# An Antibody Fv on a Helix-and-Loop Face of a DUF5071 Protein

The surface covered here is a mixed one. Helices supply aromatic rings, a lysine and a cluster of acidic side chains, while loops beside them offer exposed backbone, a proline and another lysine. The target is a DUF5071 domain-containing protein from Paenibacillaceae, and the binder is an antibody Fv with a heavy chain (HC) and a light chain (LC), each numbered sequentially.

Target: MDIKELVPKHKSDFDRINDLKKLSLDQIRPILPDLLEWLQDINWPIAIEVEEILIGFQEELVPHLKNIFNVVDGQWKYFLLYGLIKRLPDEVLVELKEDLERMLYYPTRDEIDEELDDILKKLLQRIM

Starting binder: VH: EVQLQQSGAELVKPGASVKLSCTASGFTITHVLMHWVKQRPEQGLEWIGRILPRAGVTKYDPKFQGKATITADTSSNTAYLQLSSLTSEDTAVYYCARWGSDDYWGQGTTLTVSS VL: DIVLTQSQKFMSTSVGDRVSVTCKASQNVNTKLAWYQQKPGQSPKALIYSATSRQSGVPDRFTGSGSGTDFTLTISNVQSEDLAEYFCQQSYNYLYTFGGGTKLEIK

Predicted structure:
Amino acid sequence: MDIKELVPKHKSDFDRINDLKKLSLDQIRPILPDLLEWLQDINWPIAIEVEEILIGFQEELVPHLKNIFNVVDGQWKYFLLYGLIKRLPDEVLVELKEDLERMLYYPTRDEIDEELDDILKKLLQRIM
Amino acid sequence: EVQLQQSGAELVKPGASVKLSCTASGFTITHVLMHWVKQRPEQGLEWIGRILPRAGVTKYDPKFQGKATITADTSSNTAYLQLSSLTSEDTAVYYCARWGSDDYWGQGTTLTVSS
Amino acid sequence: DIVLTQSQKFMSTSVGDRVSVTCKASQNVNTKLAWYQQKPGQSPKALIYSATSRQSGVPDRFTGSGSGTDFTLTISNVQSEDLAEYFCQQSYNYLYTFGGGTKLEIK
């Protein structure tokens, strides 16, 4: 079975979510970036279910999150920071310290427009 | 079946405050953005703000800072809009909404501010 | 703020006609634009999301087109029940804004 066929196909694709829940984390690992794209809008019906699957990967999320911080999509960053990233343990969050500092002190236009400074300050305080 | 049920019409005097409610059924508001929108016949639709209940975080259009306060009670699955220091400019229909899904809107609550 | 301009406030048409409602954004919003229909005394109803995607249950005579700054809602084979006001809305950033609306009258 090609694991890429289990990437959700639309915002209400609970059938693919149910298929993914039957699999081990090792089987899902190859599609982590694809799943993170389903967190672009927390109001998508499947978004919270995708977040619940992703939280189990912990530090393995870090490289993919760093890539997303370089995309011009402040709303995606907002939903990640207030959701998945906020739920990461401090020892994982510390691996994002430089990225969080960059967004706080040298924000891009999309990051300014979404007013990320409050959540960034709170997350950085956890790892001081 | 998803529904957003809003509280009934309000007739209030200038200077008062009012608290409007929006109760969801068919989904849990805890994990989603709940929006409030103001509509006046000549001014169209204006976004007031939103709440993400699980994080306890709100955002407002600057025009409504200090005027509007959005809260949520996850145990009753209800979002609230409080409007303070009411004037005739606050006379409007107010909608709650969940966007990003099939775009659910409440039926609207008419607020009339009159002396 | 991202300003959405619907240059025509009123349009008049006849059953069976084709009509186009336009929306211009003051900056690039990519495809993060929606179209709403509001009939008198009712709450808004979503027609189009992501500039071109039809909401479930919306007749195929409603089509959305455009990206970036220029967007169009086209209603082909207009029906008497299409008497309504039509609004565009952007969701490019958190400060959501609406167009001023276009009232469609059916002769």
């Amino acid at each position: 079975m090609d694991i890429k066929e289990l990437v959700p196909k639309h915002k209400s694709d609970f059938d693919r979510i149910n298929d993914l829940k039957k699999l081990s984390l090792d089987q899902i690992r190859p599609i982590l970036p694809d799943l993170l794209e389903w967190l672009q809008d927390i109001n998508w019906p499947i978004a919270i279910e995708v977040e619940e699957i992703l939280i189990g990967f912990q530090e393995e999320l870090v490289p993919h999150l760093k890539n997303i911080f370089n995309v011009v999509d402040g709303q995606w960053k907002y939903f990640l920071l207030y959701g998945l990233i906020k739920r990461l343990p401090d020892e994982v969050l510390v691996e994002l310290k430089e990225d969080l500092e960059r967004m706080l002190y040298y924000p891009t236009r999309d990051e300014i427009d979404e007013e990320l400074d409050d959540i960034l300050k709170k997350l950085l305080q956890r790892i001081m | 079946e998803v529904q957003l049920q809003q509280s009934g019409a309000e007739l209030v005097k200038p200077g008062a405050s009012v608290k409007l409610s929006c109760t969801a059924s068919g989904f849990t508001i805890t994990h989603v953005l709940m929006h409030w929108v103001k509509q006046r016949p000549e001014q169209g639709l204006e976004w007031i703000g939103r709440i993400l209940p699980r994080a306890g975080v709100t955002k407002y259009d600057p025009k409504f800072q200090g005027k509007a306060t959005i809260t949520a009670d996850t145990s009753s699955n209800t979002a609230y809009l409080q409007l303070s220091s009411l004037t005739s400019e606050d006379t409007a229909v107010y909608y709650c909404a969940r966007w990003g899904s099939d775009d659910y809107w409440g039926q609207g609550t008419t607020l009339t501010v009159s002396s | 703020d991202i300003v959405l301009t619907q240059s025509q406030k009123f349009m008049s048409t006849s059953v069976g006609d084709r009509v186009s409602v336009t929306c211009k954004a003051s900056q690039n919003v990519n495809t993060k634009l929606a179209w709403y229909q509001q009939k008198p005394g009712q709450s808004p109803k979503a027609l189009i999301y992501s500039a071109t995607s039809r909401q479930s249950g919306v007749p195929d005579r409603f089509t959305g087109s455009g990206s970036g700054t220029d967007f169009t809602l086209t209603i082909s084979n207009v029906q008497s029940e299409d008497l309504a006001e039509y609004f565009c809305q952007q969701s490019y950033n958190y400060l959501y804004t609406f167009g001023g609306g276009t009232k469609l009258e059916i002769k």

Two regions of the target matter most. One is the loop from I42 to P45, with K11 nearby. The other is the helical side, where Y78, F79 and Y82 lie near K86 and the acidic stretch D113, E114 and E115. In the starting design the heavy chain reaches both, and the light chain covers Q75 and the acidic stretch.

Every effect on binding described here is a structure model's prediction; none has been measured in a laboratory. Each step tests a replacement, or a pair, on the template, meaning the best design so far.

## Step 1: HC A55E

A55 sits in CDR-H2, where its small methyl side chain only grazes the target's Y82 and K86. The replacement brings a longer, negatively charged side chain.

The predicted binding is essentially unchanged, and the template stays as it was. E55 does pack against Y82 and K86 and forms a salt bridge with K86. Meanwhile HC R54 gives up its salt bridge with the target's E51 for an H-bond to the backbone of Y82. Perhaps the exchange of one ion pair for another leaves little net benefit.

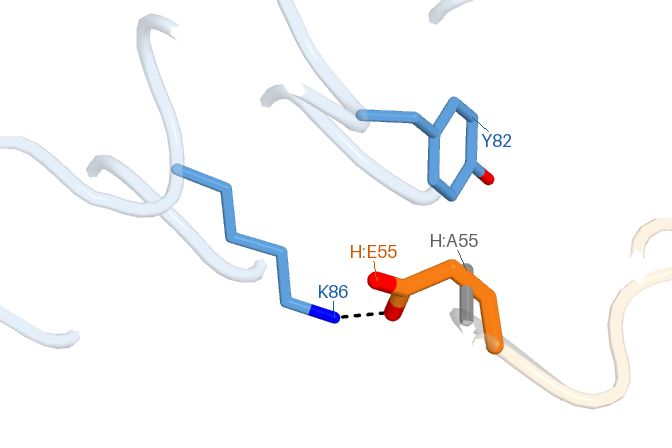
HC A55E beside the target's Y82 and K86, with the old side chain in gray, the new one in orange and the target's residues in blue. Throughout, dashed lines are the polar contacts of just the one model drawn; some don't hold up in repeat predictions, and the text doesn't count them.

## Step 2: LC N30G

N30, in CDR-L1, has no steady contact with the target. Glycine removes its side chain altogether.

This step is a predicted tie, so N30 remains in the template. G30 makes no steady contact either, although LC Q55 gains an H-bond to K11. A side chain that touches nothing probably has little to lose.

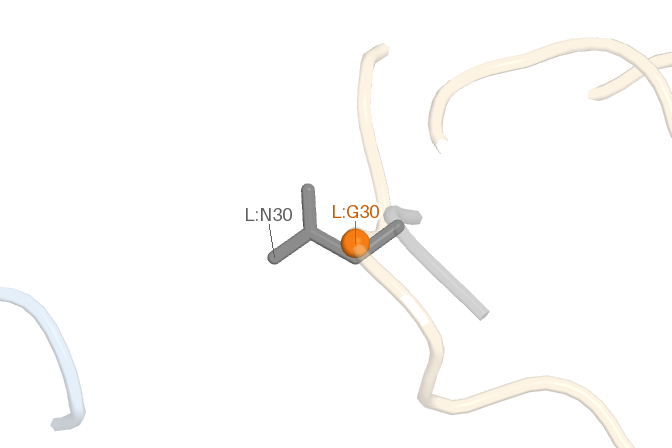
LC N30G, with no target residue close enough to be drawn.

## Step 3: HC K59M

K59, in CDR-H2, packs on the target's Y78, forms an H-bond to the backbone of E114 and makes a salt bridge with E115. Methionine is of similar length but uncharged.

The predicted loss is large, and the template keeps K59. M59 still packs on Y78, E114 and E115, but the H-bond and salt bridge are gone, as is the backbone H-bond from LC Y92 to Q75. The likely reason is charge: methionine can fill the space, but cannot pair with an acidic neighbor.

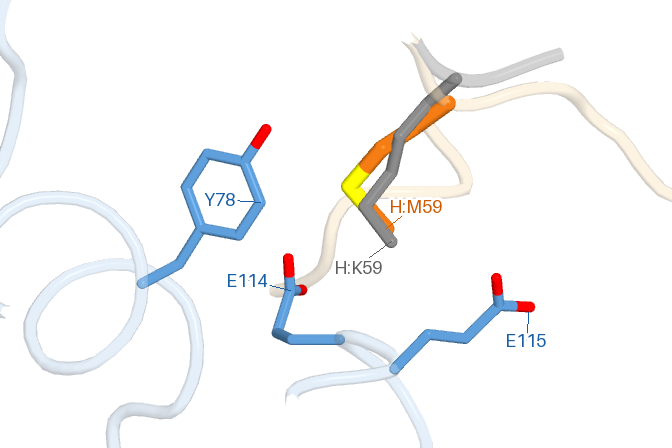
HC K59M beside the target's Y78, E114 and E115.

## Step 4: HC W99M

W99, in CDR-H3, meets the target through its backbone, which forms an H-bond to N43. The replacement exchanges a bulky aromatic side chain for a slimmer, flexible one.

A plain predicted gain follows, and M99 enters the template. The listed contact is the same as before, a backbone H-bond to N43, so the contacts do not explain the improvement.

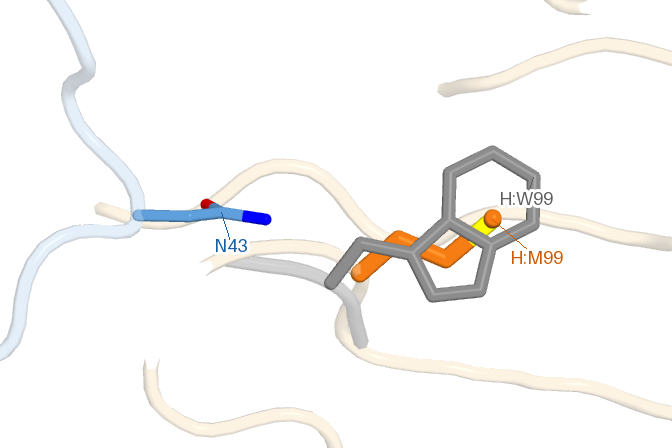
HC W99M beside the target's N43.

## Step 5: HC S101Y

S101, also in CDR-H3, lies lightly against the target's K11 and P45. Tyrosine puts a large aromatic ring in its place.

Binding is predicted to weaken, and S101 stays. Y101 packs more fully on K11 and P45, and LC K32 gains an H-bond to Q75. However, HC A55 loses its packing on Y82, and LC Y49 loses its packing on K11. The bulkier ring may improve its own contacts at its neighbors' expense.

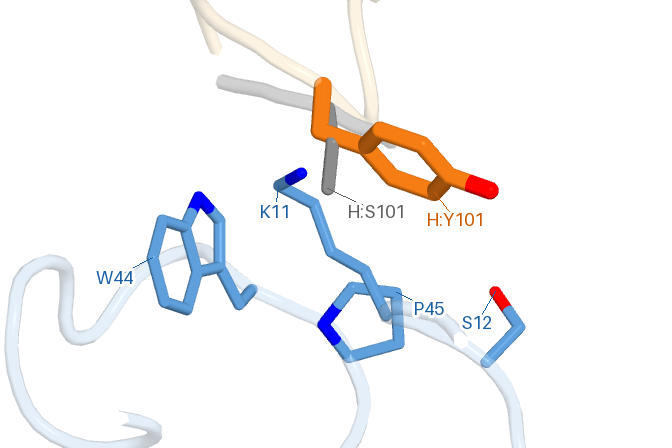
HC S101Y beside the target's K11, S12, W44 and P45.

## Step 6: HC R54K

R54, in CDR-H2, forms a salt bridge with the target's E51 but also sits close to R87, which carries the same charge. Lysine keeps the positive charge on a different head group.

No real change is predicted, and R54 remains. K54 makes only light contact with I42, Y82 and G83, and the salt bridge disappears. That this costs nothing suggests the pairing with E51 contributes little, perhaps because R87 offsets it.

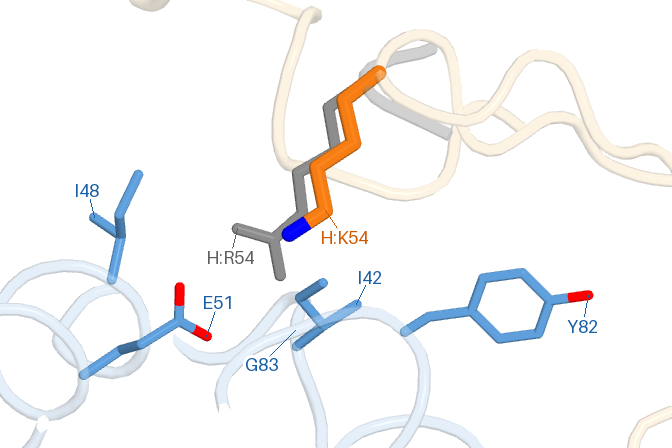
HC R54K beside the target's I42, I48, E51, Y82 and G83.

## Step 7: HC L33F / LC S91G

L33, in CDR-H1, packs on the target's I42 and F79, and its backbone forms an H-bond to N43. S91, in CDR-L3, forms a backbone H-bond to Q75. The pair enlarges the first side chain and removes the second.

The result is a large predicted loss, and neither replacement is kept. The model no longer places the binder with confidence, so the new contacts cannot be read. Nor can the damage be assigned to either replacement.

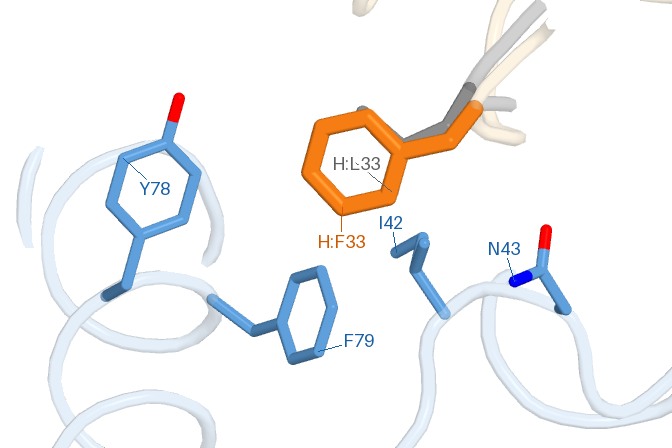
HC L33F beside the target's I42, N43, Y78 and F79.

## Step 8: HC S101D

Position 101 is tested again, with S101 still resting lightly on K11 and P45. Aspartate is only modestly larger than serine, but negatively charged.

The outcome is another predicted loss, and the template keeps its serine. D101 packs on P45 without forming a salt bridge to K11, the nearby positive charge. The contacts do not account for the loss, though both replacements tried here are larger than serine.

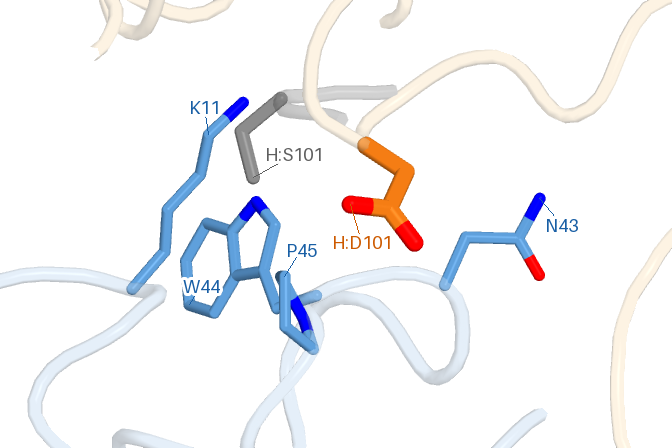
HC S101D beside the target's K11, N43, W44 and P45.

## Step 9: HC L33P

L33 again packs on I42 and F79 and holds N43 through its backbone. Proline is smaller, and its ring restricts the backbone.

The model predicts a severe loss, and L33 stays. P33 packs on I42 and N43, but the contact with F79 and the backbone H-bond are missing. Elsewhere, HC A55 no longer packs on Y82, and HC R98 loses its H-bond to the backbone of N43. Proline's rigidity probably disturbs a loop that needs its original shape.

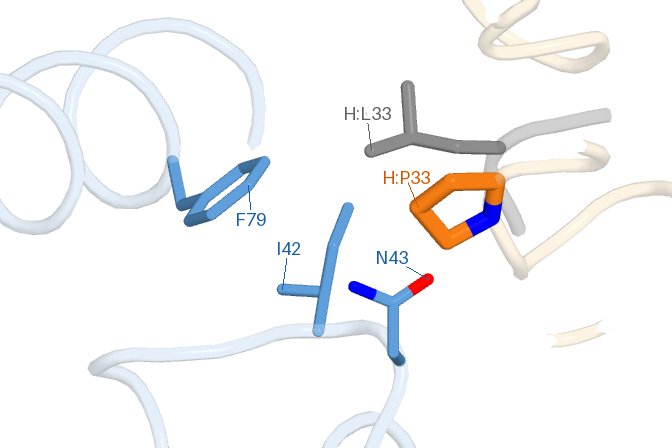
HC L33P beside the target's I42, N43 and F79.

## Step 10: HC R54H / LC Y94R

R54 still pairs with E51 near R87. Y94, in CDR-L3, packs on the target's E114 and E115, forms a backbone H-bond to E114 and adds a side-chain H-bond to E115. The pair puts histidine at the first position and a positive charge at the second.

Together they bring a predicted loss, and neither is carried forward. H54 lightly touches Y82 and K86. R94 keeps the packing and the backbone H-bond, adds an H-bond to the backbone of E114 and forms a salt bridge with E115, while HC H31 loses its contact with I48. The richer contacts at position 94 do not explain the result, and the pair leaves the responsibility open.

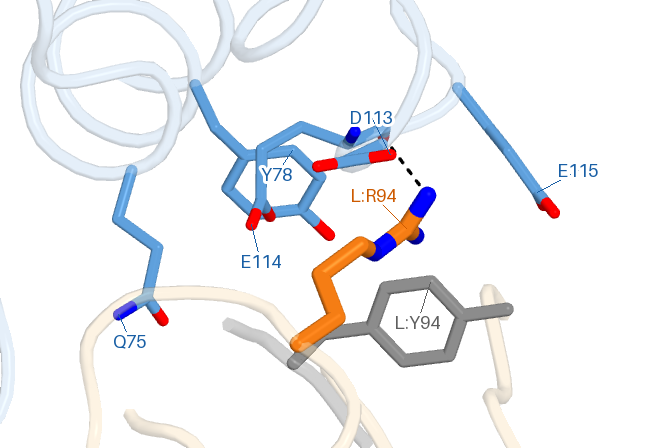
LC Y94R beside the target's Q75, Y78, D113, E114 and E115.

## Step 11: HC A55E

The replacement from step 1 returns, now on a template that carries M99. Here A55 packs on Y82.

This time there is a plain predicted gain, and E55 joins the template. It packs on Y82 and forms a salt bridge with K86. HC R54 moves from E51 and R87 to an H-bond with the backbone of Y82, while HC H31 loses its contact with I48. Opposite charges at E55 and K86 offer a sensible reason, but the earlier tie shows that the benefit may depend on context.

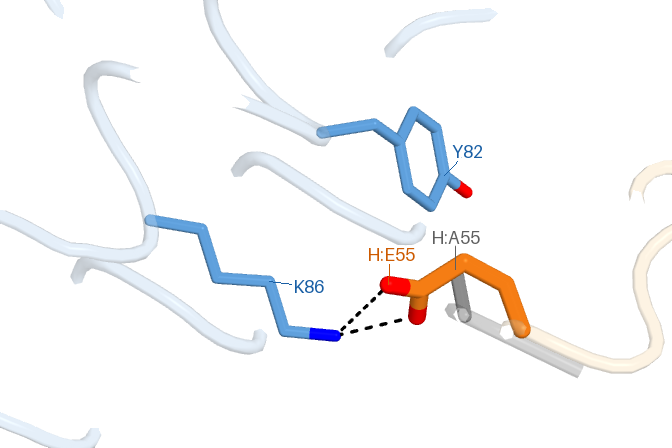
HC A55E beside the target's Y82 and K86, on the template that carries M99.

## Step 12: LC K32G

K32, in CDR-L1, forms a salt bridge with the target's D73. Glycine removes both the side chain and its charge.

Predicted binding drops sharply, and K32 is retained. G32 has no steady contact with the target, and a new backbone H-bond from LC Y92 to Q75 does not compensate. Losing the charge pair with D73 is the likely cause.

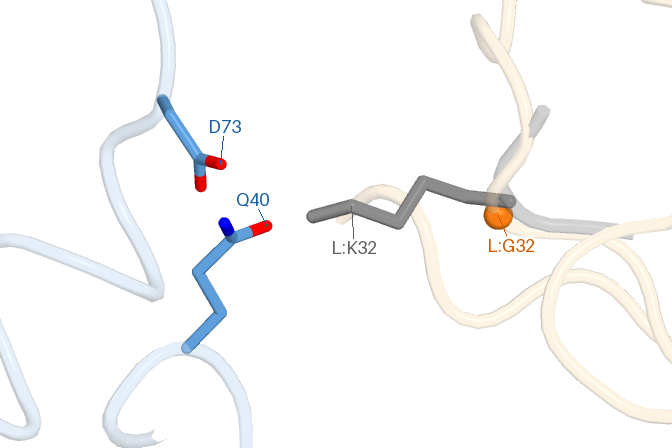
LC K32G beside the target's Q40 and D73.

## Step 13: HC R54W / HC R98Y

In the current template, R54 forms an H-bond to the backbone of Y82. R98, in CDR-H3, packs on N43 and forms an H-bond to its backbone. Both arginines give way to aromatic residues.

The pair is predicted to bind less well, and both arginines stay. W54 has no steady contact, whereas Y98 keeps both contacts with N43. E55 now packs on K86 and LC Y92 gains a backbone H-bond to Q75, but HC K59 loses its packing on Y78 and its H-bond to the backbone of E114. That disturbance around K59 may contribute, though neither replacement can be singled out.

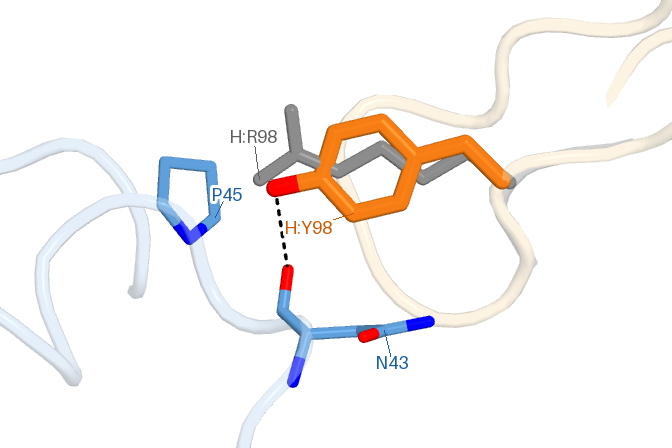
HC R98Y beside the target's N43 and P45.

## Step 14: HC M34I / LC Y49W

M34, in CDR-H1, has no steady contact with the target. Y49, a light-chain framework residue, packs on K11. Isoleucine replaces the first, and the larger aromatic tryptophan replaces the second.

The pair earns a plain predicted gain, and both replacements enter the template. I34 still makes no steady contact, while W49 packs on K11, W38 and W44. The broader aromatic surface plausibly helps, but the two replacements are never tested apart.

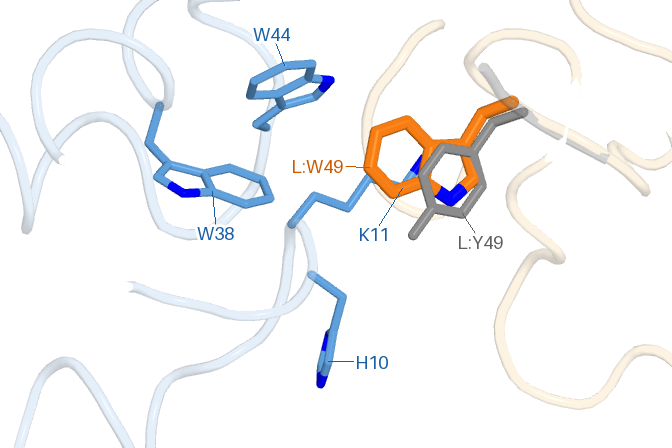
LC Y49W beside the target's H10, K11, W38 and W44.

## Step 15: LC Y94I

Y94 still packs on E114 and E115, with its backbone H-bond to E114 and side-chain H-bond to E115. Isoleucine is greasy and has no polar group on its side chain.

A predicted loss results, and Y94 stays. I94 keeps the backbone H-bond and the packing on E114 but loses E115. HC K59 also loses its contacts with Y78 and the backbone of E114. New contacts from HC R50 and LC N93 to Q75, and from W49 to H10, do not make up the difference. An acidic patch probably suits a purely greasy side chain poorly.

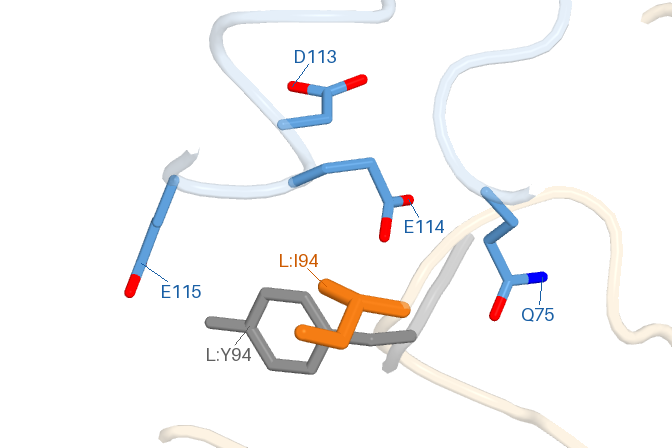
LC Y94I beside the target's Q75, D113, E114 and E115.

## Step 16: HC R54H

R54 forms its H-bond to the backbone of Y82. Histidine now replaces it alone.

The prediction is level with the template, which keeps R54. H54 has no steady contact, so the arginine's H-bond appears to be worth little overall.

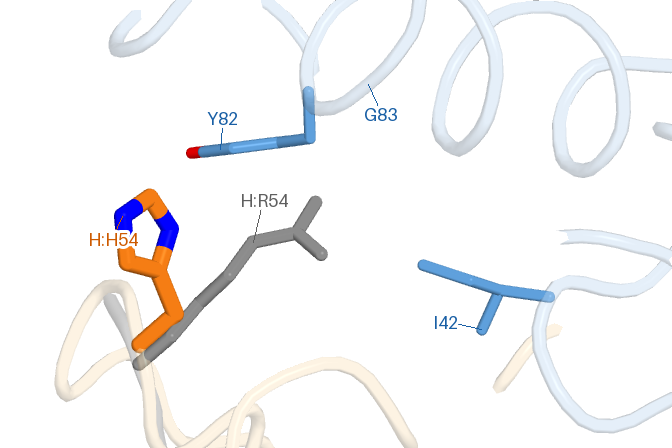
HC R54H beside the target's I42, Y82 and G83.

## Step 17: LC Y94R

Y94 holds the same contacts with E114 and E115 as before. Arginine is now tested without a partner.

Binding is again predicted to be weaker, and Y94 remains. R94 packs on both acidic residues, keeps the backbone H-bond to E114, adds an H-bond to the backbone of D113 and forms a salt bridge with E115; W49 also reaches H10. Added charge pairing evidently does not replace what tyrosine provides. Isoleucine and arginine both lack its aromatic ring and hydroxyl, which may be what matters.

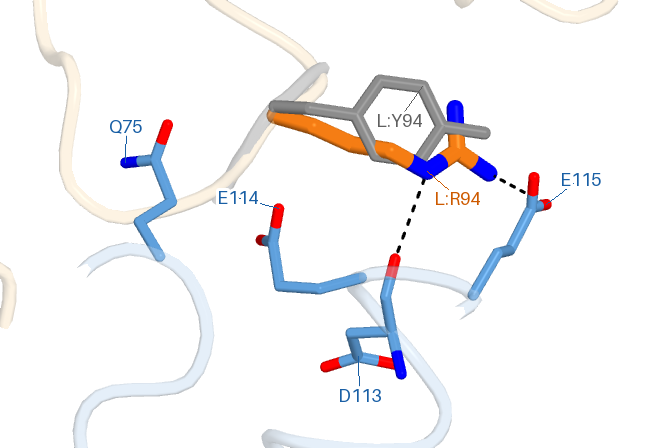
LC Y94R beside the target's Q75, D113, E114 and E115.

## The resulting design

The best design carries HC M34I, A55E and W99M with LC Y49W. Its predicted gain over the starting binder is large, and the model places its interface with confidence.

Final binder: VH: EVQLQQSGAELVKPGASVKLSCTASGFTITHVLIHWVKQRPEQGLEWIGRILPREGVTKYDPKFQGKATITADTSSNTAYLQLSSLTSEDTAVYYCARMGSDDYWGQGTTLTVSS VL: DIVLTQSQKFMSTSVGDRVSVTCKASQNVNTKLAWYQQKPGQSPKALIWSATSRQSGVPDRFTGSGSGTDFTLTISNVQSEDLAEYFCQQSYNYLYTFGGGTKLEIK

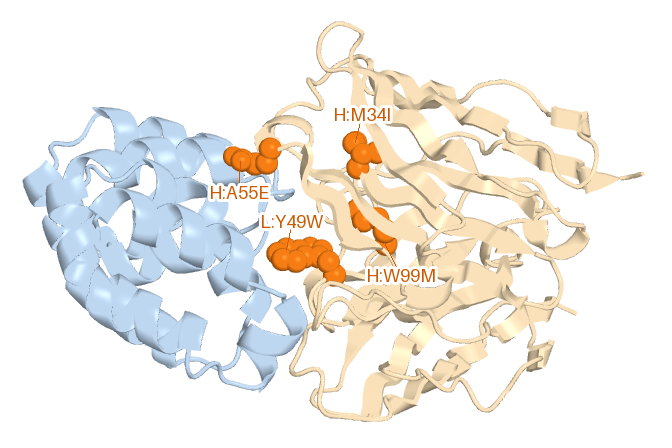
The whole final complex, with the target in pale blue, the binder in pale orange and the side chains that differ from the start as orange spheres.

## What this target wants from a binder

The predictions favor matching charge where the target is charged. HC K59 should stay a lysine to meet E114 and E115, and LC K32 should stay a lysine to face D73. An acid at HC 55 can pair with K86, though its benefit appears on only one of two templates.

Charge alone is not enough at LC 94. Tyrosine, which combines an aromatic ring with a polar group, is favored there over both arginine and isoleucine. Near K11, W38 and W44, a broad aromatic residue at LC 49 looks promising, with the caution that it arrives together with HC M34I.

Around N43, backbone shape deserves protection. HC L33 fits against I42 and F79, and proline there is best avoided; phenylalanine is suspect, but was tested only alongside LC S91G. HC 101 favors a small serine over tyrosine or aspartate. Methionine is preferred to tryptophan at HC 99, for reasons the contacts do not reveal.

HC 54 is more forgiving, since lysine and histidine each match arginine. It shows that a visible contact is not always a valuable one.